# A nanobody interface on the RNase YbeY

## The starting interface

The starting design is a 123-residue nanobody that sits against the rRNA maturation RNase YbeY of Candidatus Roizmanbacteria, using all three CDRs and part of its framework. All structures and outcomes here are computed predictions, plausible but untested by experiment.

Target: MINIYGSSRYKINKKGLKKFAQSVLDRYQIGKIANVNIALVGKRKMIELASKYKDENVALPVLSFSYYQDKTTSDNTLGEVVICYPQAVILAAQREKRVDQMFNTLVEHGIQNLFTK

Starting design: QVQLQESGGGLVQPGGSLRLSCAASGDTSNIFMMGWYRQAPGHQRELVAVKLGERNTLYTESVKGRFTISRDNARKMVYLQMNSLKPEDTAVYYCNAKANPPGSNLLDYYTYWGQGTQVTVSS

Computed backbone of the complex, before any changes:
């Protein structure tokens, strides 16, 4: 299950992103039971997160947070992929990609980072 | 190349316990996922329990509270402790691992399966 959170001011194809992110989980053969949260944030919130967890004072395009799990009764939520919407748009323009393609790329990397920390 | 060898299967009465072991050998340093899948006759292979990285553990709903997956990094082992076994747990249990190839992008990975170990729960 993919859950996408963020202000309605962030104009993205949420249905397409959800479908793509689910396909990533399915390729790892966990898609029937794994849950991932995707959060769209602004620049200030991402700078706050990057400062606290990466010791950086810049808005990164994506960060991943694995949820701590050590129980047989926990839900199957792997963690949260946080995407900085303005930075993702800038990165798409810089790389001459469609915004939807850039979000798919960032989400895929973000999901893989949940597996590696 | 990663090689996986399961052990610990067998015949057990309902309510009993078994501990499955999976030994990983070869190029194990890039493994990012290990766990257990099972297949009963006439059914598709299903996820039982997996560890993803160091923090995340997934269980299929029917085994939550009864099965516990654990990993021993020093011995390159993953275990499945199965308690309160039921006849519906009868299946071939397969160890599984996913690893990134050296120098790969994050999207490339190899999947490895063990040969399977039979678990039978009956009176």
């Amino acid at each position: 299950m993919i859950n996408i959170y963020g202000s309605s001011r962030y104009k993205i194809n949420k249905k397409g992103l959800k479908k793509f992110a689910q396909s990533v989980l399915d390729r790892y053969q966990i898609g029937k039971i794994a849950n991932v949260n995707i959060a769209l944030v602004g620049k200030r919130k991402m700078i706050e997160l990057a400062s606290k967890y990466k010791d950086e004072n810049v808005a990164l395009p994506v960060l991943s947070f694995s949820y701590y799990q050590d129980k047989t009764t926990s839900d199957n939520t792997l963690g949260e992929v946080v995407i900085c919407y303005p930075q993702a748009v800038i990165l798409a323009a810089q790389r001459e990609k469609r915004v939807d393609q850039m979000f798919n790329t960032l989400v895929e990397h973000g999901i893989q980072n949940l597996f590696t920390k | 190349q990663v090689q996986l060898q399961e052990s610990g299967g067998g015949l057990v009465q309902p309510g009993g316990s078994l501990r499955l072991s999976c030994a990983a050998s070869g190029d194990t340093s890039n493994i990012f996922m290990m766990g257990w899948y099972r297949q009963a006759p006439g059914h598709q292979r299903e996820l039982v329990a997996v560890k993803l990285g160091e923090r995340n553990t997934l269980y299929t709903e029917s085994v939550k509270g009864r099965f516990t997956i654990s990993r021993d990094n020093a011995r390159k082992m993953v275990y499945l402790q199965m308690n309160s076994l039921k006849p519906e747990d009868t299946a071939v249990y397969y160890c599984n691992a996913k690893a990134n190839p050296p120098g790969s992008n994050l999207l490339d990975y190899y999947t490895y399966w063990g040969q399977g170990t039979q678990v039978t729960v009956s009176s």

Residues are numbered sequentially along each chain, without an antibody numbering scheme.

The binder's F32, M33, L47, L52 and L58 cover a hydrophobic surface formed by the target's Y28, I30, I33, L78 and F115. In CDR2, G53 makes a backbone hydrogen bond with target F115. CDR3 reaches the target's R27 to Q29, and E108 and Q112 on its C-terminal helix.

Each design carries one or more replacements in the binder and is compared with the reference, the best design up to that point.

## CDR2 and CDR3 along the C-terminal helix

The first design combines G53->L and R55->Q in CDR2, and it ranks worse. In the reference, G53 bonds to the backbone of target F115, while R55 only grazes the target's S66 to Q69. The new complex cannot be placed reliably. Leucine may crowd the close backbone approach, though either replacement could be responsible.

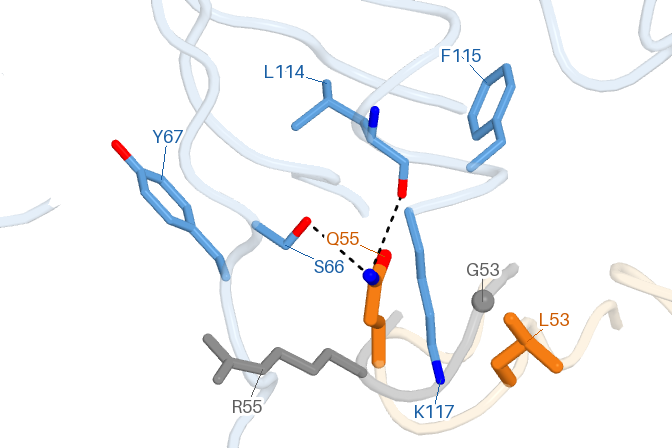
G53->L and R55->Q near target S66, Y67, F115 and K117, with old side chains gray, new ones orange and target residues blue. Each close-up shows one of several predicted models, with close polar atoms joined by dashes; the text follows the consensus of the predictions, so the two can differ.

With F32->M in CDR1 and L106->G in CDR3, the design also ranks worse. The F32 ring lies against target Y28 and F115, and L106 rests on target Q112. No dependable binding mode emerges, plausibly because a ring and a leucine side chain are given up together.

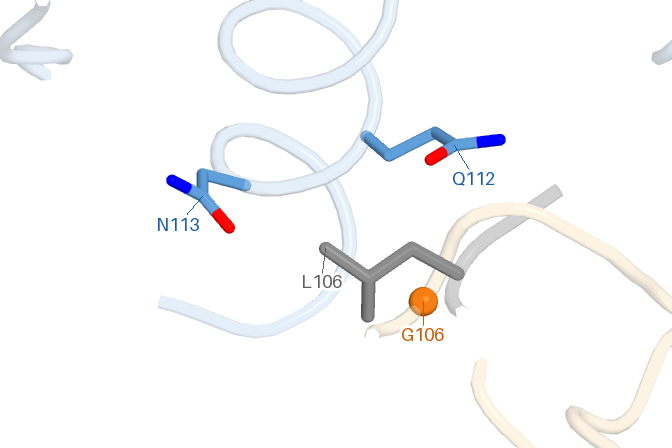
L106->G beside target Q112 and N113.

Pairing G53->V with T57->L in CDR2 gives a design that ranks worse. Valine adds a branched side chain at the backbone bond to target F115, whereas T57 only skims target Q69 and N76. The arrangement becomes uncertain, and crowding at 53 is again a possible cause.

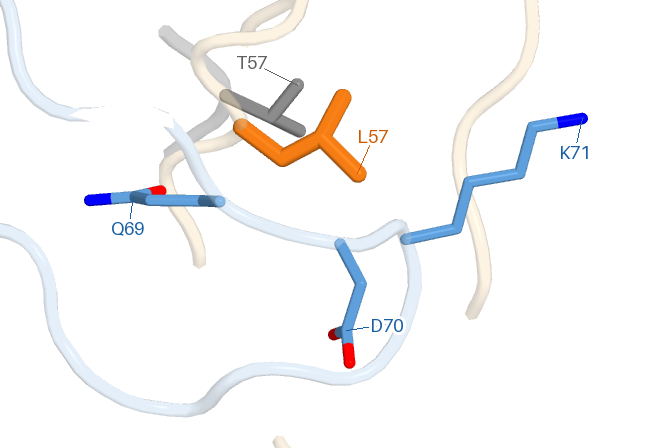
T57->L near target Q69, D70 and K71.

L52->V in CDR2 and L107->S in CDR3 together rank far better. V52 keeps the leucine's contact with target F115 and adds target L78. L107 lay against the target's polar E108 and Q112, with a backbone bond to Q112; S107 hydrogen-bonds to both, as suits a small hydroxyl side chain. The binder's M33 also reaches target F115. Either replacement may supply the gain, and both enter the reference.

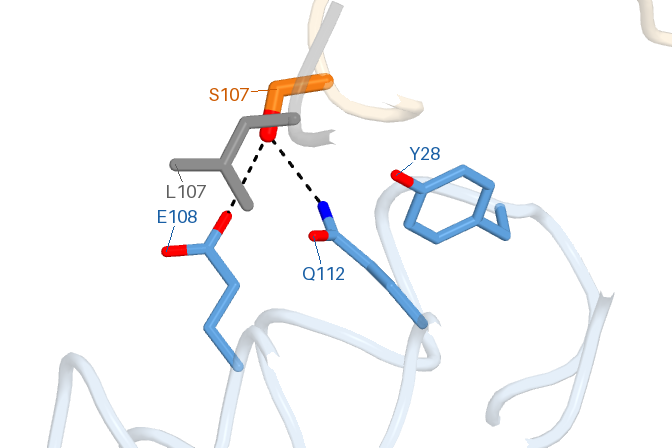
L107->S among target Y28, E108 and Q112.

A design with G53->I and Y59->H ranks far worse. Both original CDR2 residues bond through their backbones, to target F115 and N76 respectively. Such bonds can survive a replacement only if the new side chain fits. Here the model finds no convincing placement, leaving the cause unresolved.

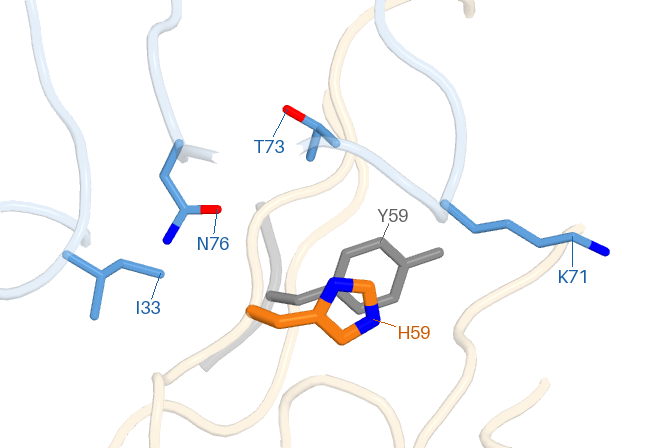
Y59->H near target I33, K71, T73 and N76.

Three CDR2 replacements, G53->R, R55->S and L58->V, rank far worse. R53 reaches target K117 but lacks the backbone bond to F115, and S55 trades contact with K117 for target Y68. L58 spanned the target's I30, I33, A34, N76 and L78; the shorter valine misses I30 and L78. The binder's L106 also loses its contacts with target Y28 and F115, suggesting a broadly loosened interface.

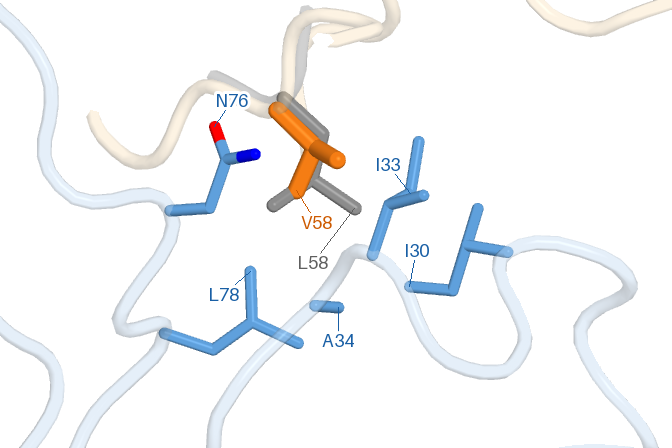
L58->V against target I30, I33, A34, N76 and L78.

## Around the target's Q29 and I33

The single CDR3 replacement T111->D ranks better. Threonine only brushes target Q29, but aspartate hydrogen-bonds to it, and a carboxylate is a natural acceptor for a glutamine amide. This apparently outweighs the loss of binder K98's packing against Q29 and binder T57's backbone bond to target Q69. D111 is carried forward.

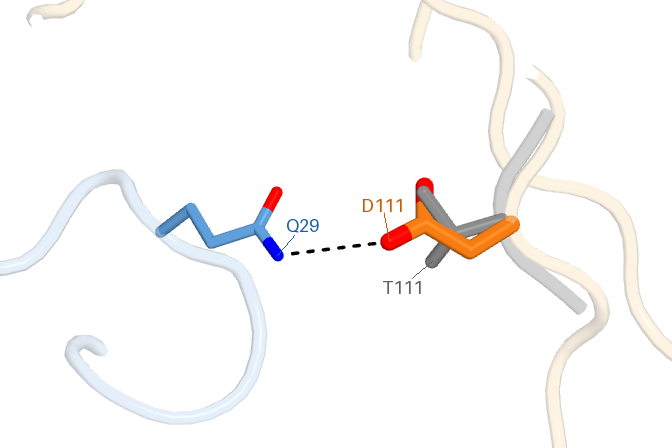
T111->D beside target Q29.

On its own, L58->R ranks far worse. Arginine adds hydrogen bonds to the target backbone at Y67, N76 and T77, yet gives up leucine's contacts with I30 and A34. The binder's Y37 loses its bond to the backbone of target Q29, and V52 leaves target L78. New polar bonds seem a poor exchange for a nonpolar fit on this patch.

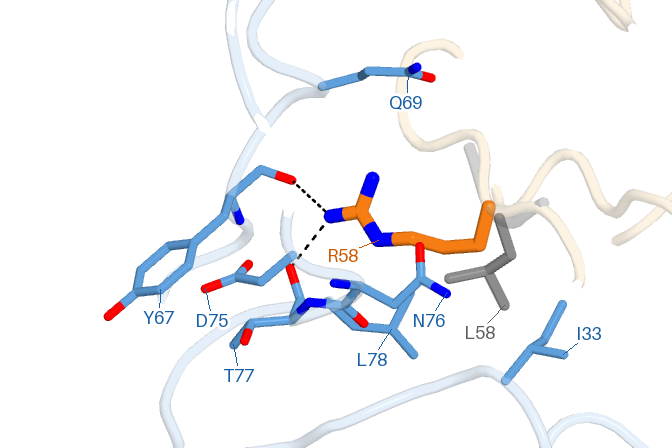
L58->R with target I33, Y67, N76, T77 and L78.

The design carrying T57->L and S107->T ranks worse. Position 57 stays at the margin of the target with either residue. T107 retains a hydroxyl but makes neither of serine's hydrogen bonds to target E108 and Q112. Its extra methyl may disturb the geometry, although L57 could contribute, and binder L58 also slips off target A34.

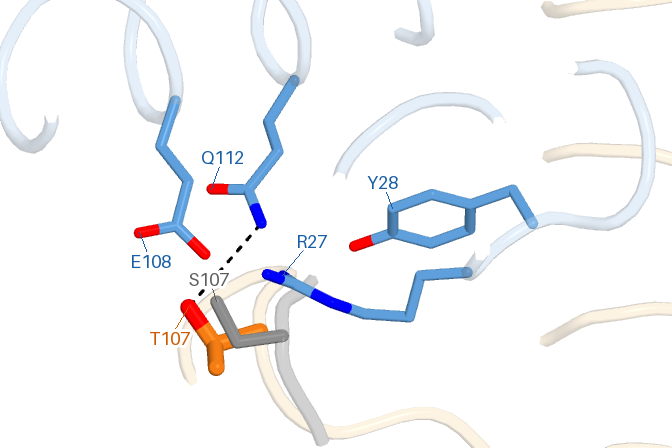
S107->T near target R27, Y28, E108 and Q112.

Combining R55->K, L58->W and D111->V ranks far worse. In the reference, R55 meets target Y68 and K117, L58 fills the patch around target I33, and D111 bonds to target Q29. The model cannot settle on a complex. Tryptophan may be too bulky, and a valine side chain cannot hydrogen-bond, but these effects are inseparable here.

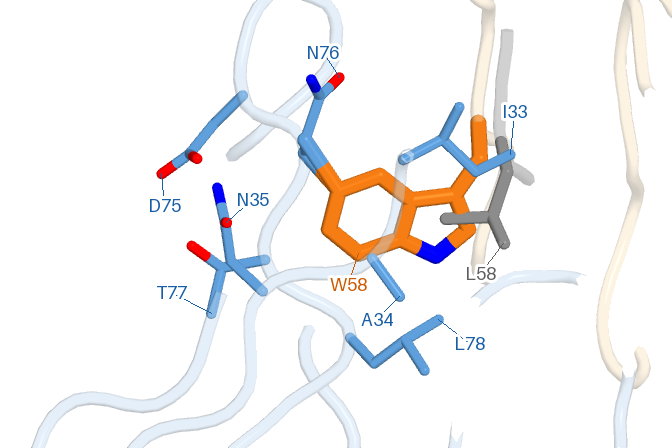
L58->W near target I33, A34, N76 and L78.

## The CDR2 turn and the Y28 face

G53->A, Y59->Q and L106->V leave the ranking about the same. A53 touches target F115 in place of glycine's backbone bond, and Q59 preserves the backbone bond to target N76. V106 keeps the backbone bond to target Y28 and the contact with Q112, but loses F115. Binder R55 gains bonds to target S66, L114 and T116, perhaps offsetting losses such as S107's bond to target E108. A methyl group appears tolerable at 53, but the reference is retained.

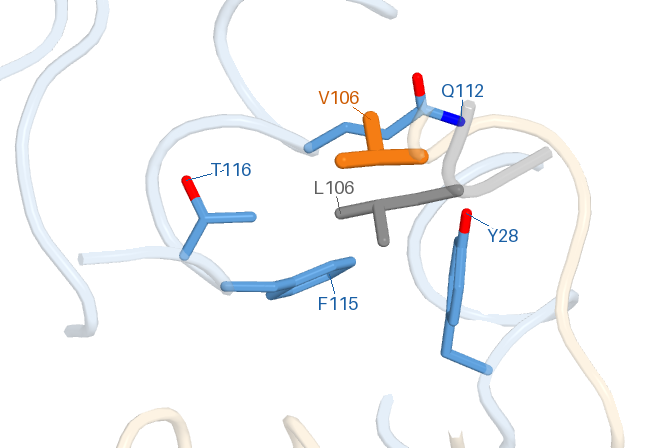
L106->V beside target Y28, Q112, F115 and T116.

With V52->I, R55->D and L106->P, the design ranks worse. Isoleucine meets target L78 and F115 just as valine does. D55 stays against target Y68 but loses both packing and a backbone bond with K117. P106 keeps its backbone bond to target Y28 while leaving Q112 and F115. The thinner coverage at 55 and 106 is a likely explanation.

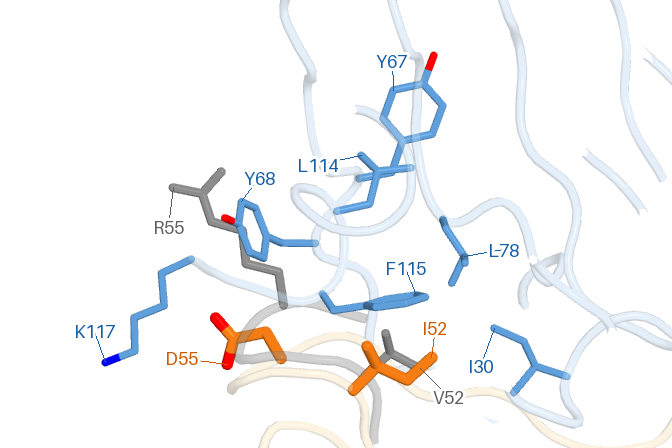
V52->I and R55->D near target I30, Y68, L78, F115 and K117.

Y109->F in CDR3 ranks about level with the reference. Removing the hydroxyl removes a hydrogen bond to the backbone of target R27, while the ring still lies against target Y28. That bond therefore seems dispensable. The reference keeps tyrosine.

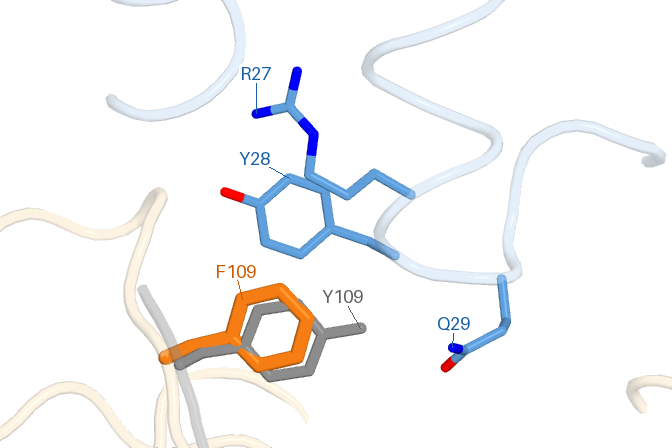
Y109->F beside target R27, Y28 and Q29.

N56->R in CDR2 makes no appreciable difference to the ranking. Asparagine touches target L78 and bonds to its backbone. The longer arginine lies along target Q69 and L78 and bonds to the backbones of Y68, D75 and T77. Binder T57 regains its bond to Q69, while L58 loses target A34. The added bonds may only repay the cost of desolvating and ordering arginine. The reference stands.

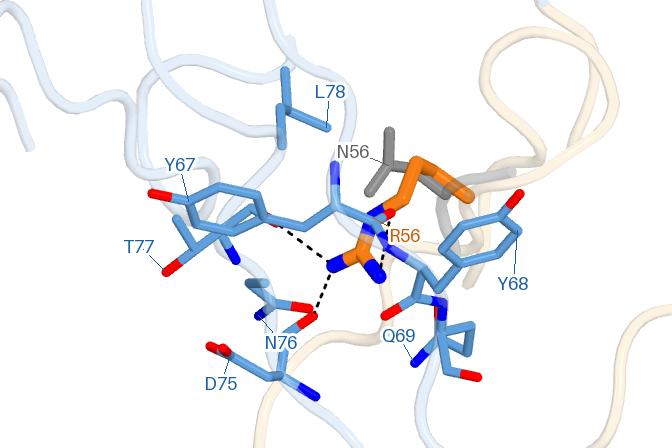
N56->R along target Y68, Q69, D75, T77 and L78.

Three aromatic replacements, G53->Y, R55->Y and L58->F, rank far worse. They alter the residues that meet target F115, K117 and the I33 patch, respectively. No trustworthy arrangement results. The rings may overfill this side of the interface, though none can be singled out.

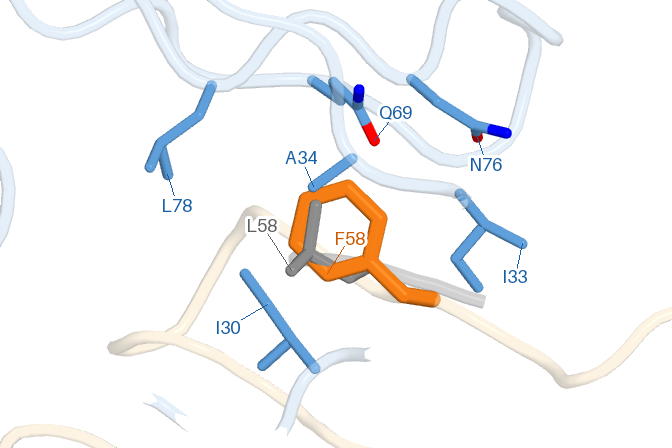
L58->F near target I30, I33, A34, N76 and L78.

The pair E54->W and R55->K ranks much like the reference. Both original residues touch target K117 and bond to its backbone. Tryptophan finds no lasting partner, and lysine retains only target Y68. Contact with K117, the target's last residue, thus appears to matter little. Neither replacement is kept.

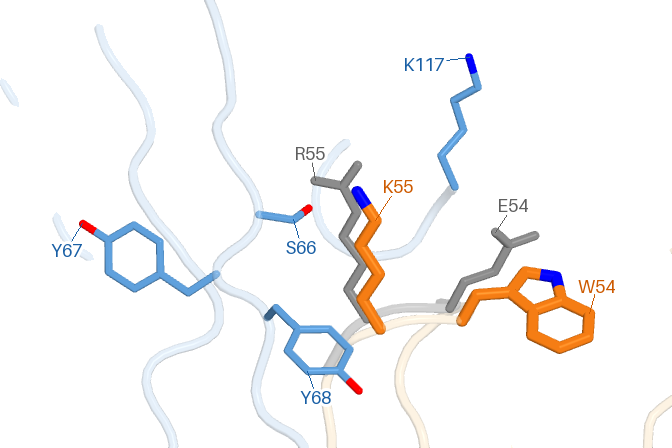
E54->W and R55->K near target S66, Y67, Y68 and K117.

## The Y67 to L78 loop and the CDR3 contacts

N56->R, this time with N100->A and S104->G in CDR3, ranks better. R56 again exchanges asparagine's bond to target L78 for bonds to the backbones of Y68, D75 and T77, and it lies against Y67, Q69 and L78. Positions 100 and 104 have no persistent target contact before or after. Since R56 alone is neutral, the contacts do not explain the gain; an effect on CDR3 shape is possible. All three replacements join the reference.

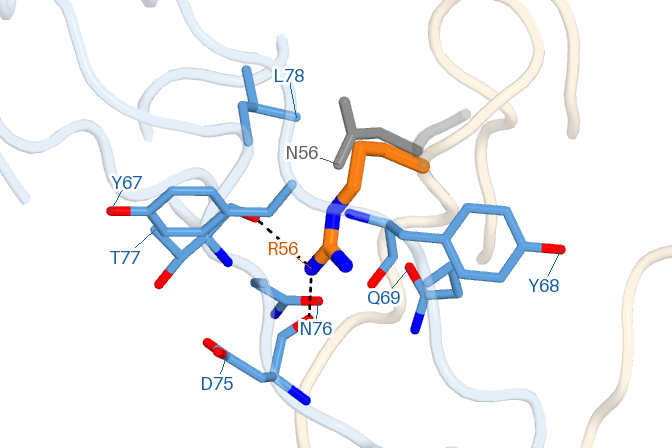
N56->R beside target Y67, Y68, Q69, D75, T77 and L78.

L58->H alone ranks far worse. Histidine still touches target I33, N76 and L78 and adds a hydrogen bond to N76, but it loses I30. Binder Y37 shifts its bond from the backbone of target Q29 to the side chain, and R55 loses contacts with target Q69 and K117. As with arginine, a polar group seems ill suited to this largely hydrophobic patch.

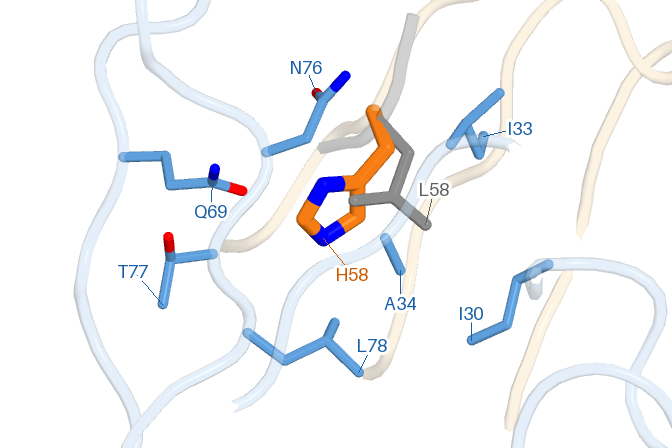
L58->H among target I30, I33, N76 and L78.

The CDR3 replacements N96->K, L106->F and Y109->D rank far worse. N96 hardly reaches target Q29, but L106 fits against target Q112 and F115, and Y109 covers target Y28. The predicted placement becomes unreliable. Exchanging the ring at 109 for a charge is a plausible cause, as is added bulk at 96 or 106.

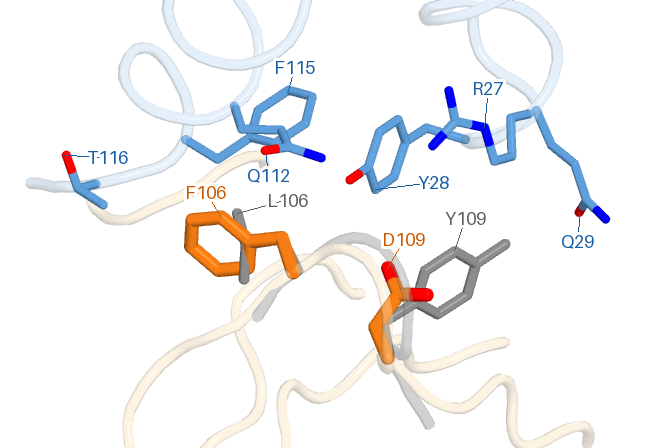
L106->F and Y109->D near target R27, Y28, Q29, Q112 and F115.

## What this target wants from a binder

The best design overall carries L52->V, N56->R, N100->A, S104->G, L107->S and T111->D. It ranks far better than the start, and its interface is predicted with confidence.

Final design: QVQLQESGGGLVQPGGSLRLSCAASGDTSNIFMMGWYRQAPGHQRELVAVKVGERRTLYTESVKGRFTISRDNARKMVYLQMNSLKPEDTAVYYCNAKAAPPGGNLSDYYDYWGQGTQVTVSS

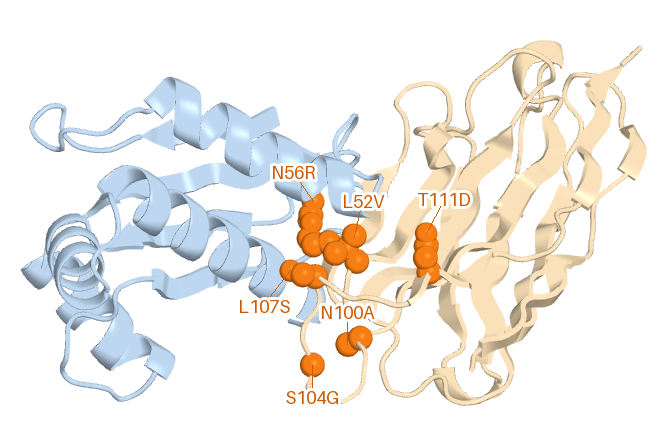
The final complex, with the target pale blue, the binder pale orange and side chains that differ from the start as orange spheres.

The predictions favor a close nonpolar fit over the target's Y28, I30, I33, L78 and F115, supplied by the binder's F32, M33, L47, V52, L58 and L106, with an aromatic ring at 109. Leucine at 58 has the clearest support: every design that changes it ranks far worse, including both single replacements. At binder position 53 they favor glycine or alanine, since larger residues appear only in designs that rank worse, always alongside other changes.

Around that core, the predictions favor short polar side chains with matching partners: aspartate at 111 for target Q29 and, less certainly, serine at 107 for target E108 and Q112. Binder Y37 and K98 also bond to Q29, though neither is varied. Arginine at 56 fits the target's loop backbone but brings no gain alone, while the binder's 109 hydroxyl and its contacts with target K117 appear optional.

The changes to avoid are bulk at 53, polar or resized side chains at 58, and extra hydrogen bonds gained at the expense of hydrophobic packing.